# Shaping a minibinder for an MmcQ/YjbR family protein

Our target is an MmcQ/YjbR family DNA-binding protein from Bacillota. Its site spans helical, strand and loop residues, mixing aromatic rings and methionines with several positive charges.

Here is the target: MTSADWIKEAIQEKAGVEMDFKLEWDAFRFLLFHKMFAMLGYNKEREPILTLKLPPEEGAWYREEYDFITEGYYMNKVHWISIRYEETDQQLLAELMDKSYEHFLRTLTKKQQQQIYELQHGK

And here is our starting minibinder, 67 residues long: GKAEINRKVAEARREAKQEGYEGLAAASDDPLKLLRLMVSLAQYEDNFNKSEAGRAALEIYEEIKSQ

This is the structural model for those sequences.
Amino acid sequence: MTSADWIKEAIQEKAGVEMDFKLEWDAFRFLLFHKMFAMLGYNKEREPILTLKLPPEEGAWYREEYDFITEGYYMNKVHWISIRYEETDQQLLAELMDKSYEHFLRTLTKKQQQQIYELQHGK
Amino acid sequence: GKAEINRKVAEARREAKQEGYEGLAAASDDPLKLLRLMVSLAQYEDNFNKSEAGRAALEIYEEIKSQ
Repeated sequence: MTSADWIKEAIQEKAGVEMDFKLEWDAFRFLLFHKMFAMLGYNKEREPILTLKLPPEEGAWYREEYDFITEGYYMNKVHWISIRYEETDQQLLAELMDKSYEHFLRTLTKKQQQQIYELQHGK
Repeated sequence: GKAEINRKVAEARREAKQEGYEGLAAASDDPLKLLRLMVSLAQYEDNFNKSEAGRAALEIYEEIKSQ
């Protein structure tokens, strides 16, 4: 079973990721250059969820394929999905976290992308 | 005043719901708590920052700070 601690560690290993906790949301936020791409918290029913930003077409596919993946909670429903991560394994979660991070990187400025590249390659 | 701020927050809640942010719109019945949640999201999340509800929340927040 996948735990919140494992998720926090896995996301934070990615270059440039900042994490903070937002009391009003009861959630951890994950940011690149002060913009959020992932949130680890709870839905209205208090089920633990990981909410990720993805390309709309990929998000739609994952929601159709897996019952534990839904539209983004609190977030824009086109661009975000929510995953009941206790109902799936680390392999799928790692794939989704990678896809979300790489997608979000491509939305950054070229300067910001170069800064991430340098962190990844020891510069 | 307070009544005007509450009215503006109610309008922003309605706009958020119309824009697909039903979970956010329902997050609190307290107008000031809802405003803080909306501003917090608008400051860090680009989709909501660009939405009508997000822009409205930021504008209301600036009005409160200027008082």

The binder's third helix lies against target Glu24, Trp25, Arg29 and Leu31. The residues just after it reach target Lys35, Lys53 and Trp80, while an earlier stretch meets the target loop around Asn76.

No affinity measurement backs what follows; structures and outcomes alike are predictions. Each trial mutates the best binder so far, which we call the parent.

## Trial 1: Leu41Ala + Asn47Asp

We begin with Leu41, which rests on target Trp25 and Met75, and Asn47, which hydrogen-bonds to target Lys53 and Trp80. Relative to the parent, Leu41Ala + Asn47Asp makes a poorer predicted binder. No reliable pose emerges, so lost packing and altered hydrogen bonding are only plausible causes.

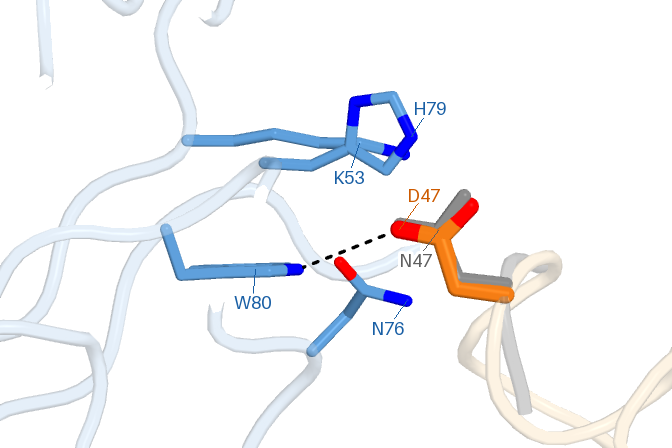
Asn47Asp, with the old side chain gray, the new one orange, and target Lys53, Asn76, His79 and Trp80 blue. Each close-up shows one of several predicted models, with close polar atoms joined by dashes; some don't hold up in repeat predictions, and the text doesn't count them.

## Trial 2: Tyr21Ile + Arg36Lys

Loop residue Tyr21 lies against target Met75 and Asn76, hydrogen-bonding to the latter; binder Arg36 has no lasting contact. Against the target, this variant is predicted to perform far worse than the parent. Its placement is uncertain, but isoleucine has neither ring nor hydroxyl and may suit that target loop poorly.

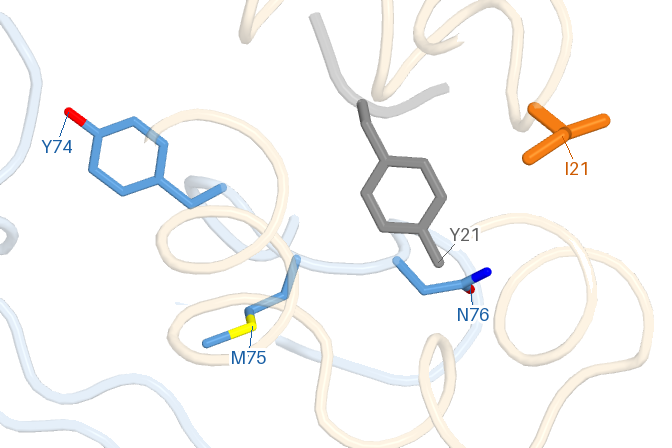
Tyr21Ile, overlaid on the parent's pose, beside target Tyr74, Met75 and Asn76.

## Trial 3: Leu37Arg + Tyr44Gln

In helix 3, Leu37 touches target Glu24 and Trp25. Binder Tyr44 covers target Arg29 and Leu31 and shares a backbone hydrogen bond with target Met36. With both mutations, we expect the interaction to be strongly disfavoured. We get no dependable structure, and either replacement could disturb the packing along this helix.

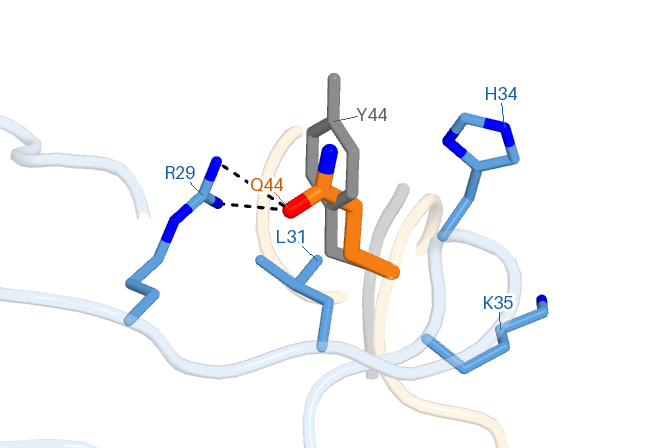
Tyr44Gln near target Arg29, Leu31, His34 and Lys35.

## Trial 4: Glu45Asp + Asn47Asp

From a loop, Glu45 contacts target Met36 and Trp80 and forms a salt bridge with target Lys53, which binder Asn47 also engages. As for this pair, the prediction is looser binding. The pose is unresolved; a shorter acid at 45 may lose packing, and aspartate at 47 lacks the amide's hydrogen-bond donor.

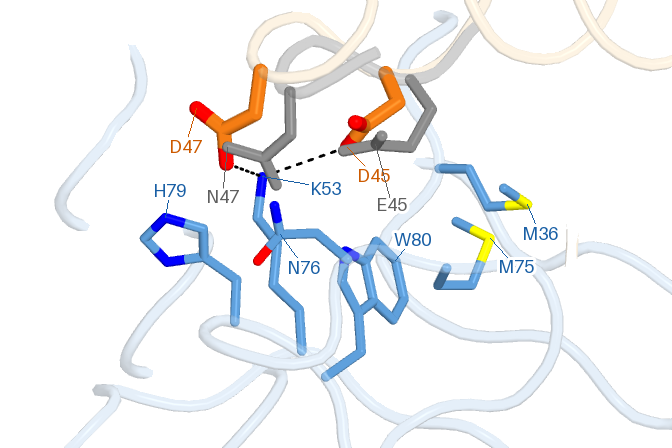
Glu45Asp + Asn47Asp among target Met36, Lys53, Asn76, His79 and Trp80.

## Trial 5: Leu37Lys

Now we change only Leu37, the neighbour of target Glu24 and Trp25. Here we have a variant that roughly matches the parent in predicted binding. Lysine keeps both contacts, probably because its long hydrocarbon stem can stand in for leucine. The starting design remains our parent.

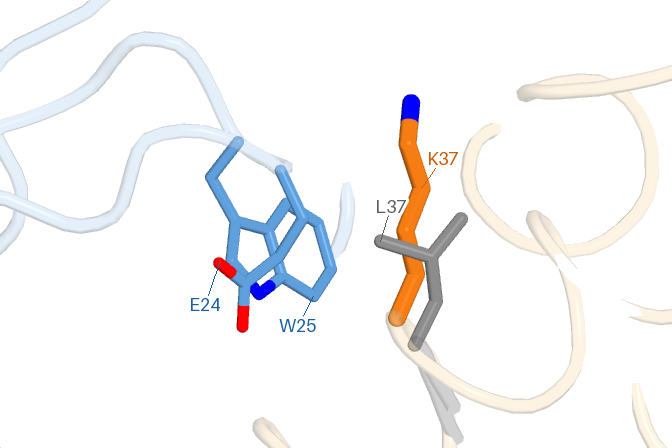
Leu37Lys beside target Glu24 and Trp25.

## Trial 6: Met38Phe + Ser40Asp

Still in helix 3, Met38 makes no consistent contact, and Ser40 only grazes target Lys22, Trp25 and Arg29. Our model suggests that Met38Phe + Ser40Asp enhances recognition of the target.

Asp40 forms salt bridges with target Lys22 and Arg29 and a hydrogen bond with target Trp25, while Phe38 finds no regular partner. Charge pairing is the likely reason, although we cannot separate the mutations. Both carry forward.

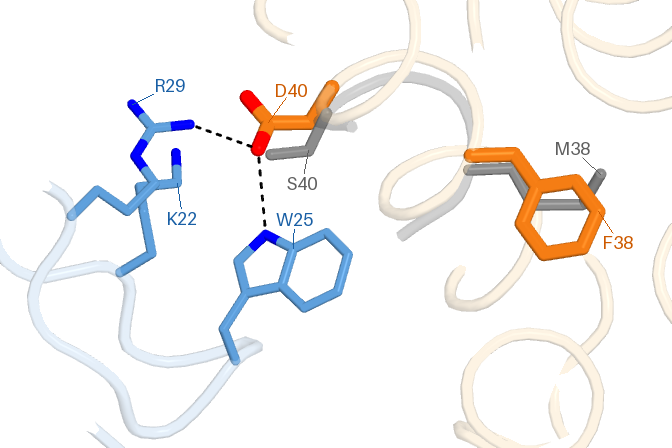
Met38Phe + Ser40Asp with target Lys22, Trp25 and Arg29.

## Trial 7: Leu41Phe + Asp46Glu

Leu41 sits against target Trp25 and Met75, and Asp46, in helix 4, pairs with target Lys35. Relative to the parent, these mutations make a much poorer predicted binder. No trustworthy pose shows us why. Both side chains grow, so crowding or a misplaced charge could be responsible.

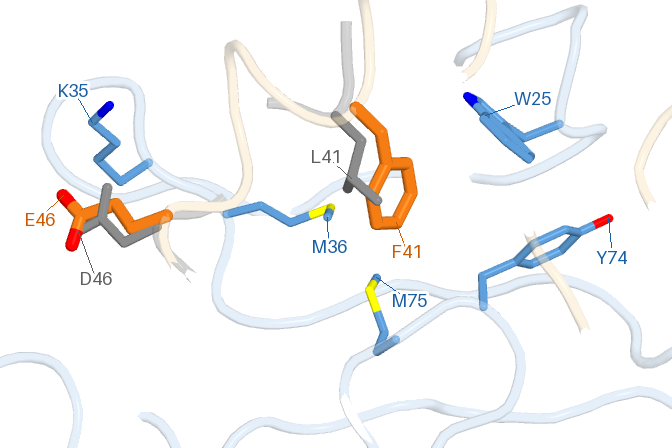
Leu41Phe + Asp46Glu with target Trp25, Lys35, Met36, Tyr74 and Met75.

## Trial 8: Glu15Leu + Tyr44Asp

Glu15, in helix 1, has no persistent contact, whereas Tyr44 lies over target Arg29 and Leu31. Against the target, the variant is predicted to perform better than the parent, and we keep both mutations.

Asp44 retains the backbone bond to target Met36, presses against that residue and target Arg29, and forms a salt bridge with the arginine. Meanwhile, binder Asp40 loses its salt bridges and sits near the like charge of target Glu24. Binder Leu15 gains no contact, so position 44 may offer Arg29 a better-placed acid, though its effect is not isolated.

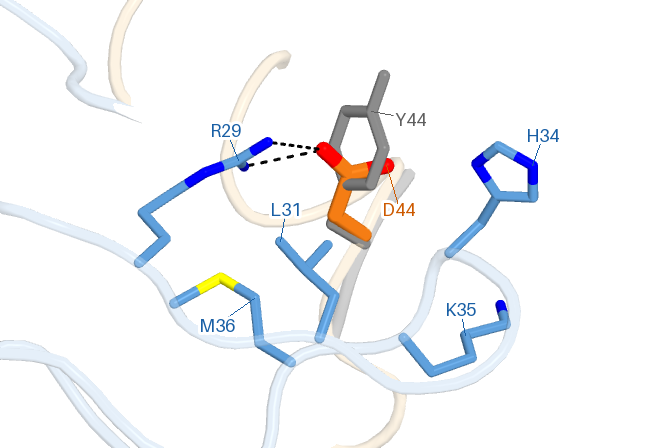
Tyr44Asp among target Arg29, Leu31, His34, Lys35 and Met36.

## Trial 9: Leu37Tyr + Leu41Phe

Both binder leucines that meet target Trp25 now become aromatic. In this variant, the modelled interaction is strongly disfavoured.

Tyr37 touches target Glu24 but leaves Trp25. Phe41 keeps leucine's partners and adds target Met36, while binder Asp44 loses its packing there and binder Glu45 loses a hydrogen bond it had with target Trp80. The extra bulk may displace useful neighbours.

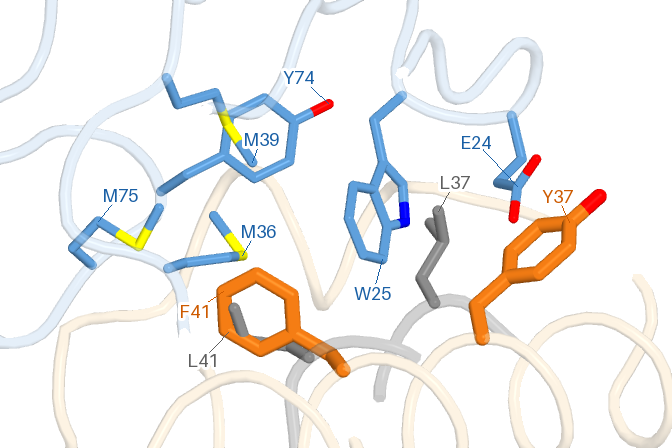
Leu37Tyr + Leu41Phe with target Glu24, Trp25, Met36 and Met75.

## Trial 10: Leu37Asn + Asn47Ala

Leu37 leans on target Glu24 and Trp25; Asn47 bonds to target Lys53 and Trp80 and touches target Asn76 and His79. For this pair, the prediction is much looser binding. We cannot place the variant reliably, but alanine forfeits side-chain hydrogen bonds, and asparagine at 37 probably offers too little nonpolar surface.

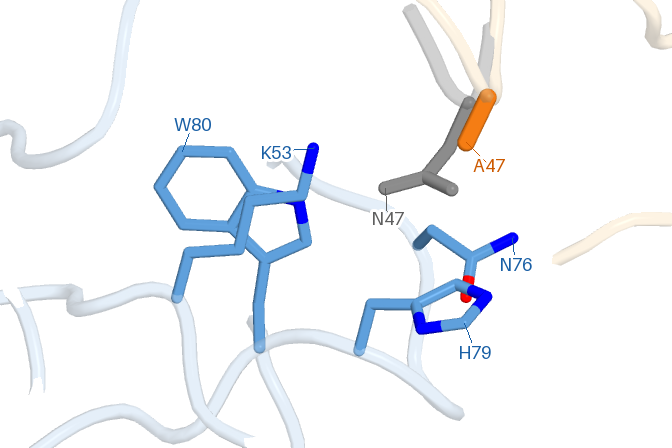
Asn47Ala beside target Lys53, Asn76, His79 and Trp80.

## Trial 11: Asp44Tyr + Glu45Asp

These adjacent binder acids pair with target Arg29 and Lys53, respectively. Here is a variant that falls far short of the parent in computed binding.

Tyr44 returns to target Arg29 and Leu31, and binder Asp40 recovers its salt bridges. Asp45 still pairs with target Lys53 but loses target Met36 and Trp80; binder Asn47 also loses its bond to that tryptophan. Charge alone seems insufficient at 45, though both mutations may contribute.

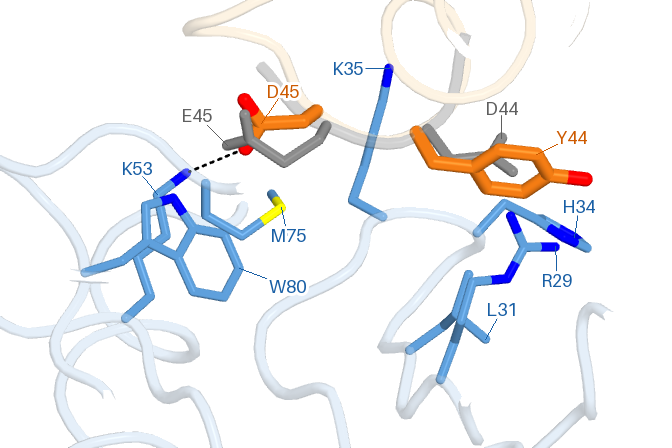
Asp44Tyr + Glu45Asp with target Arg29, Leu31, Lys53 and Trp80.

## Trial 12: Asp40Met + Glu45Gln

Next we neutralise Asp40, near target Glu24, and Glu45, which engages target Met36, Lys53 and Trp80. Our model suggests that this greatly hinders recognition. Without a credible pose, we can only suspect that losing the salt bridge to target Lys53 outweighs any relief from repulsion.

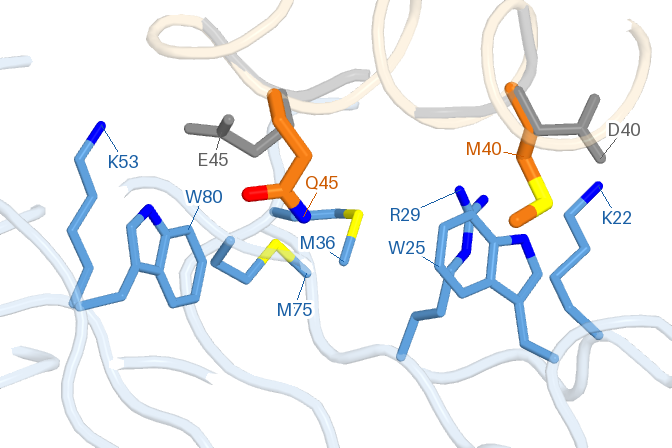
Asp40Met + Glu45Gln, overlaid on the parent's pose, with target Lys22, Trp25, Arg29, Lys53 and Trp80.

## Trial 13: Leu37Ala + Glu45Asp

Leu37 meets target Glu24 and Trp25, while Glu45 reaches target Met36, Lys53 and Trp80. Relative to the parent, shortening both makes a far poorer predicted binder.

Ala37 merely brushes its partners, and Asp45 keeps only the salt bridge. Binder Leu24 also leaves target Trp25, and binder Asp44 shifts its packing to target Leu31. Reduced reach at both positions probably loosens the fit.

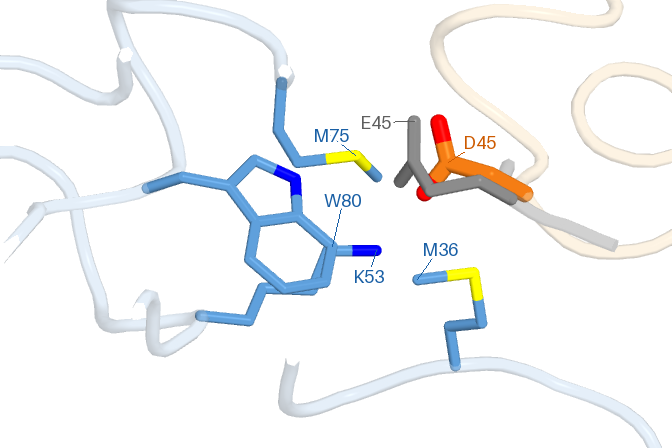
Glu45Asp near target Met36, Lys53, Met75 and Trp80.

## Trial 14: Gly20Ser + Leu41Phe

Loop residue Gly20 scarcely reaches target Lys77, and Leu41 rests on target Trp25 and Met75. Against the target, this variant is expected to perform far worse than the parent.

Ser20 now contacts that lysine, and Phe41 again adds target Met36. However, binder Tyr21 loses its hydrogen bond to target Asn76, and binder Glu22 its salt bridge to target Lys77. Every Phe41 variant has fared badly, suggesting an oversized ring, although each carried another mutation.

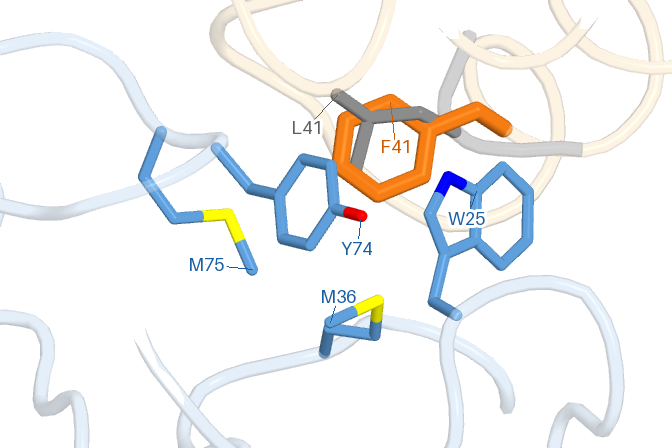
Leu41Phe among target Trp25, Met36, Tyr74 and Met75.

## Trial 15: Tyr21Gln + Leu41Pro

Binder Tyr21 and Leu41 both lie against target Met75. As for replacing them this way, predicted binding is much looser. No convincing pose results. Proline may distort helix 3, and glutamine may miss the packing that tyrosine's ring provides.

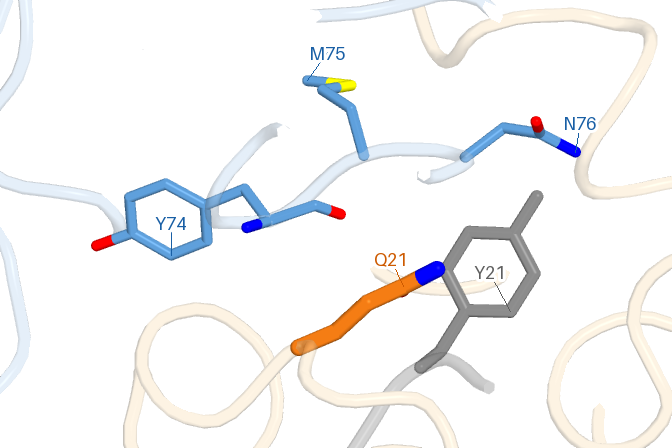
Tyr21Gln beside target Tyr74, Met75 and Asn76.

## Trial 16: Arg36Val + Asp44Tyr

Arg36 lightly touches target Glu24, and Asp44 pairs with target Arg29. Here we see a binder that underperforms the parent in modelled binding.

Val36 has no lasting contact, and Tyr44 again covers target Arg29 and Leu31. Binder Asp40 regains its salt bridges, but binder Glu45 and Asn47 lose their hydrogen bonds to target Trp80. Aspartate at 44 may help seat those neighbours, though Arg36Val could also matter.

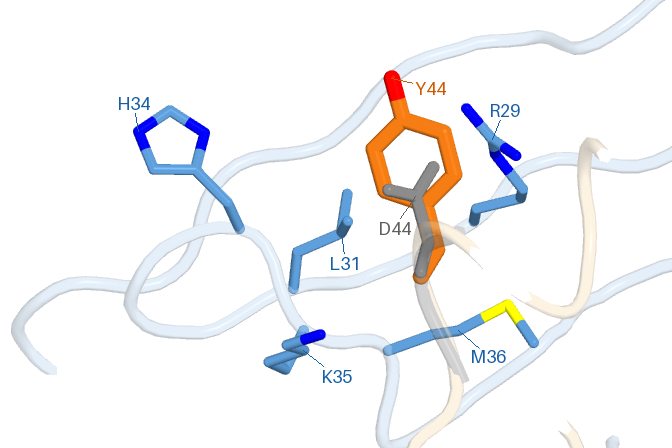
Asp44Tyr with target Arg29, Leu31, His34, Lys35 and Met36.

## Trial 17: Gly23Asp

Gly23, in helix 2, only skims target Tyr73 and Tyr74. Our model suggests that Gly23Asp greatly enhances recognition, and we keep it.

Asp23 nestles against both tyrosines and forms a salt bridge with target Lys77, replacing the one from binder Glu22. Binder Asp44 loses its packing against target Met36. This single mutation earns the credit, probably because it supplies both contact surface and complementary charge where glycine had no side chain.

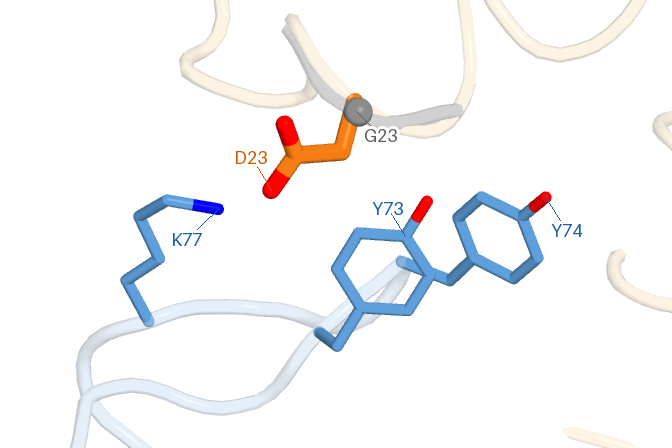
Gly23Asp beside target Tyr73, Tyr74 and Lys77.

## What this target wants from a binder

Our best design carries Glu15Leu + Gly23Asp + Met38Phe + Ser40Asp + Tyr44Asp. It is predicted to bind far better than the start, with a confidently modelled interface.

Here is its sequence: GKAEINRKVAEARRLAKQEGYEDLAAASDDPLKLLRLFVDLAQDEDNFNKSEAGRAALEIYEEIKSQ

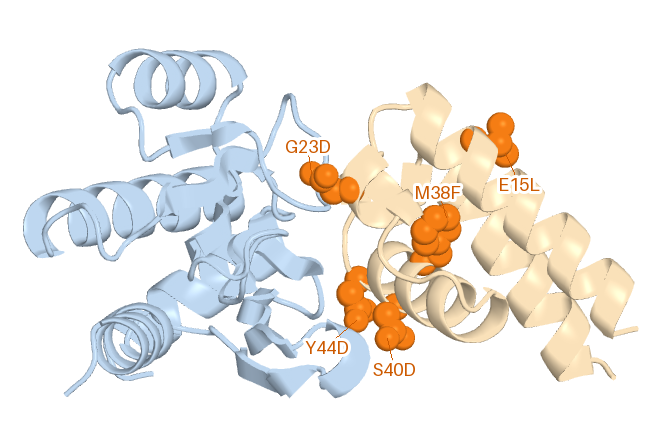
The final complex, with the target pale blue, the binder pale orange, and side chains that differ from the start as orange spheres.

First, the predictions favour acids positioned to meet the target's positive charges: binder Asp23, Asp44, Glu45 and Asp46 pair with target Lys77, Arg29, Lys53 and Lys35, respectively. Asp23 has the clearest support. At 45, glutamate's length appears useful for reaching target Met36 and Trp80 too. The individual value of binder Leu15, Phe38 and Asp40 remains uncertain, with Asp40 ending near a like charge.

Second, they favour moderately sized aliphatic packing around target Trp25, supplied by binder Leu24, Leu37 and Leu41, with lysine tolerated at 37 in the starting design. They also favour keeping binder Tyr21's ring against target Met75 and Asn76, and binder Asn47's amide bonded to target Lys53 and Trp80.

The cautions come from paired mutations, so they are less certain. Within that limit, the predictions favour avoiding alanine, phenylalanine or proline at 41, short or aromatic residues or arginine at 37, a shortened or neutral side chain at 45, and replacement of binder Tyr21 or Asn47.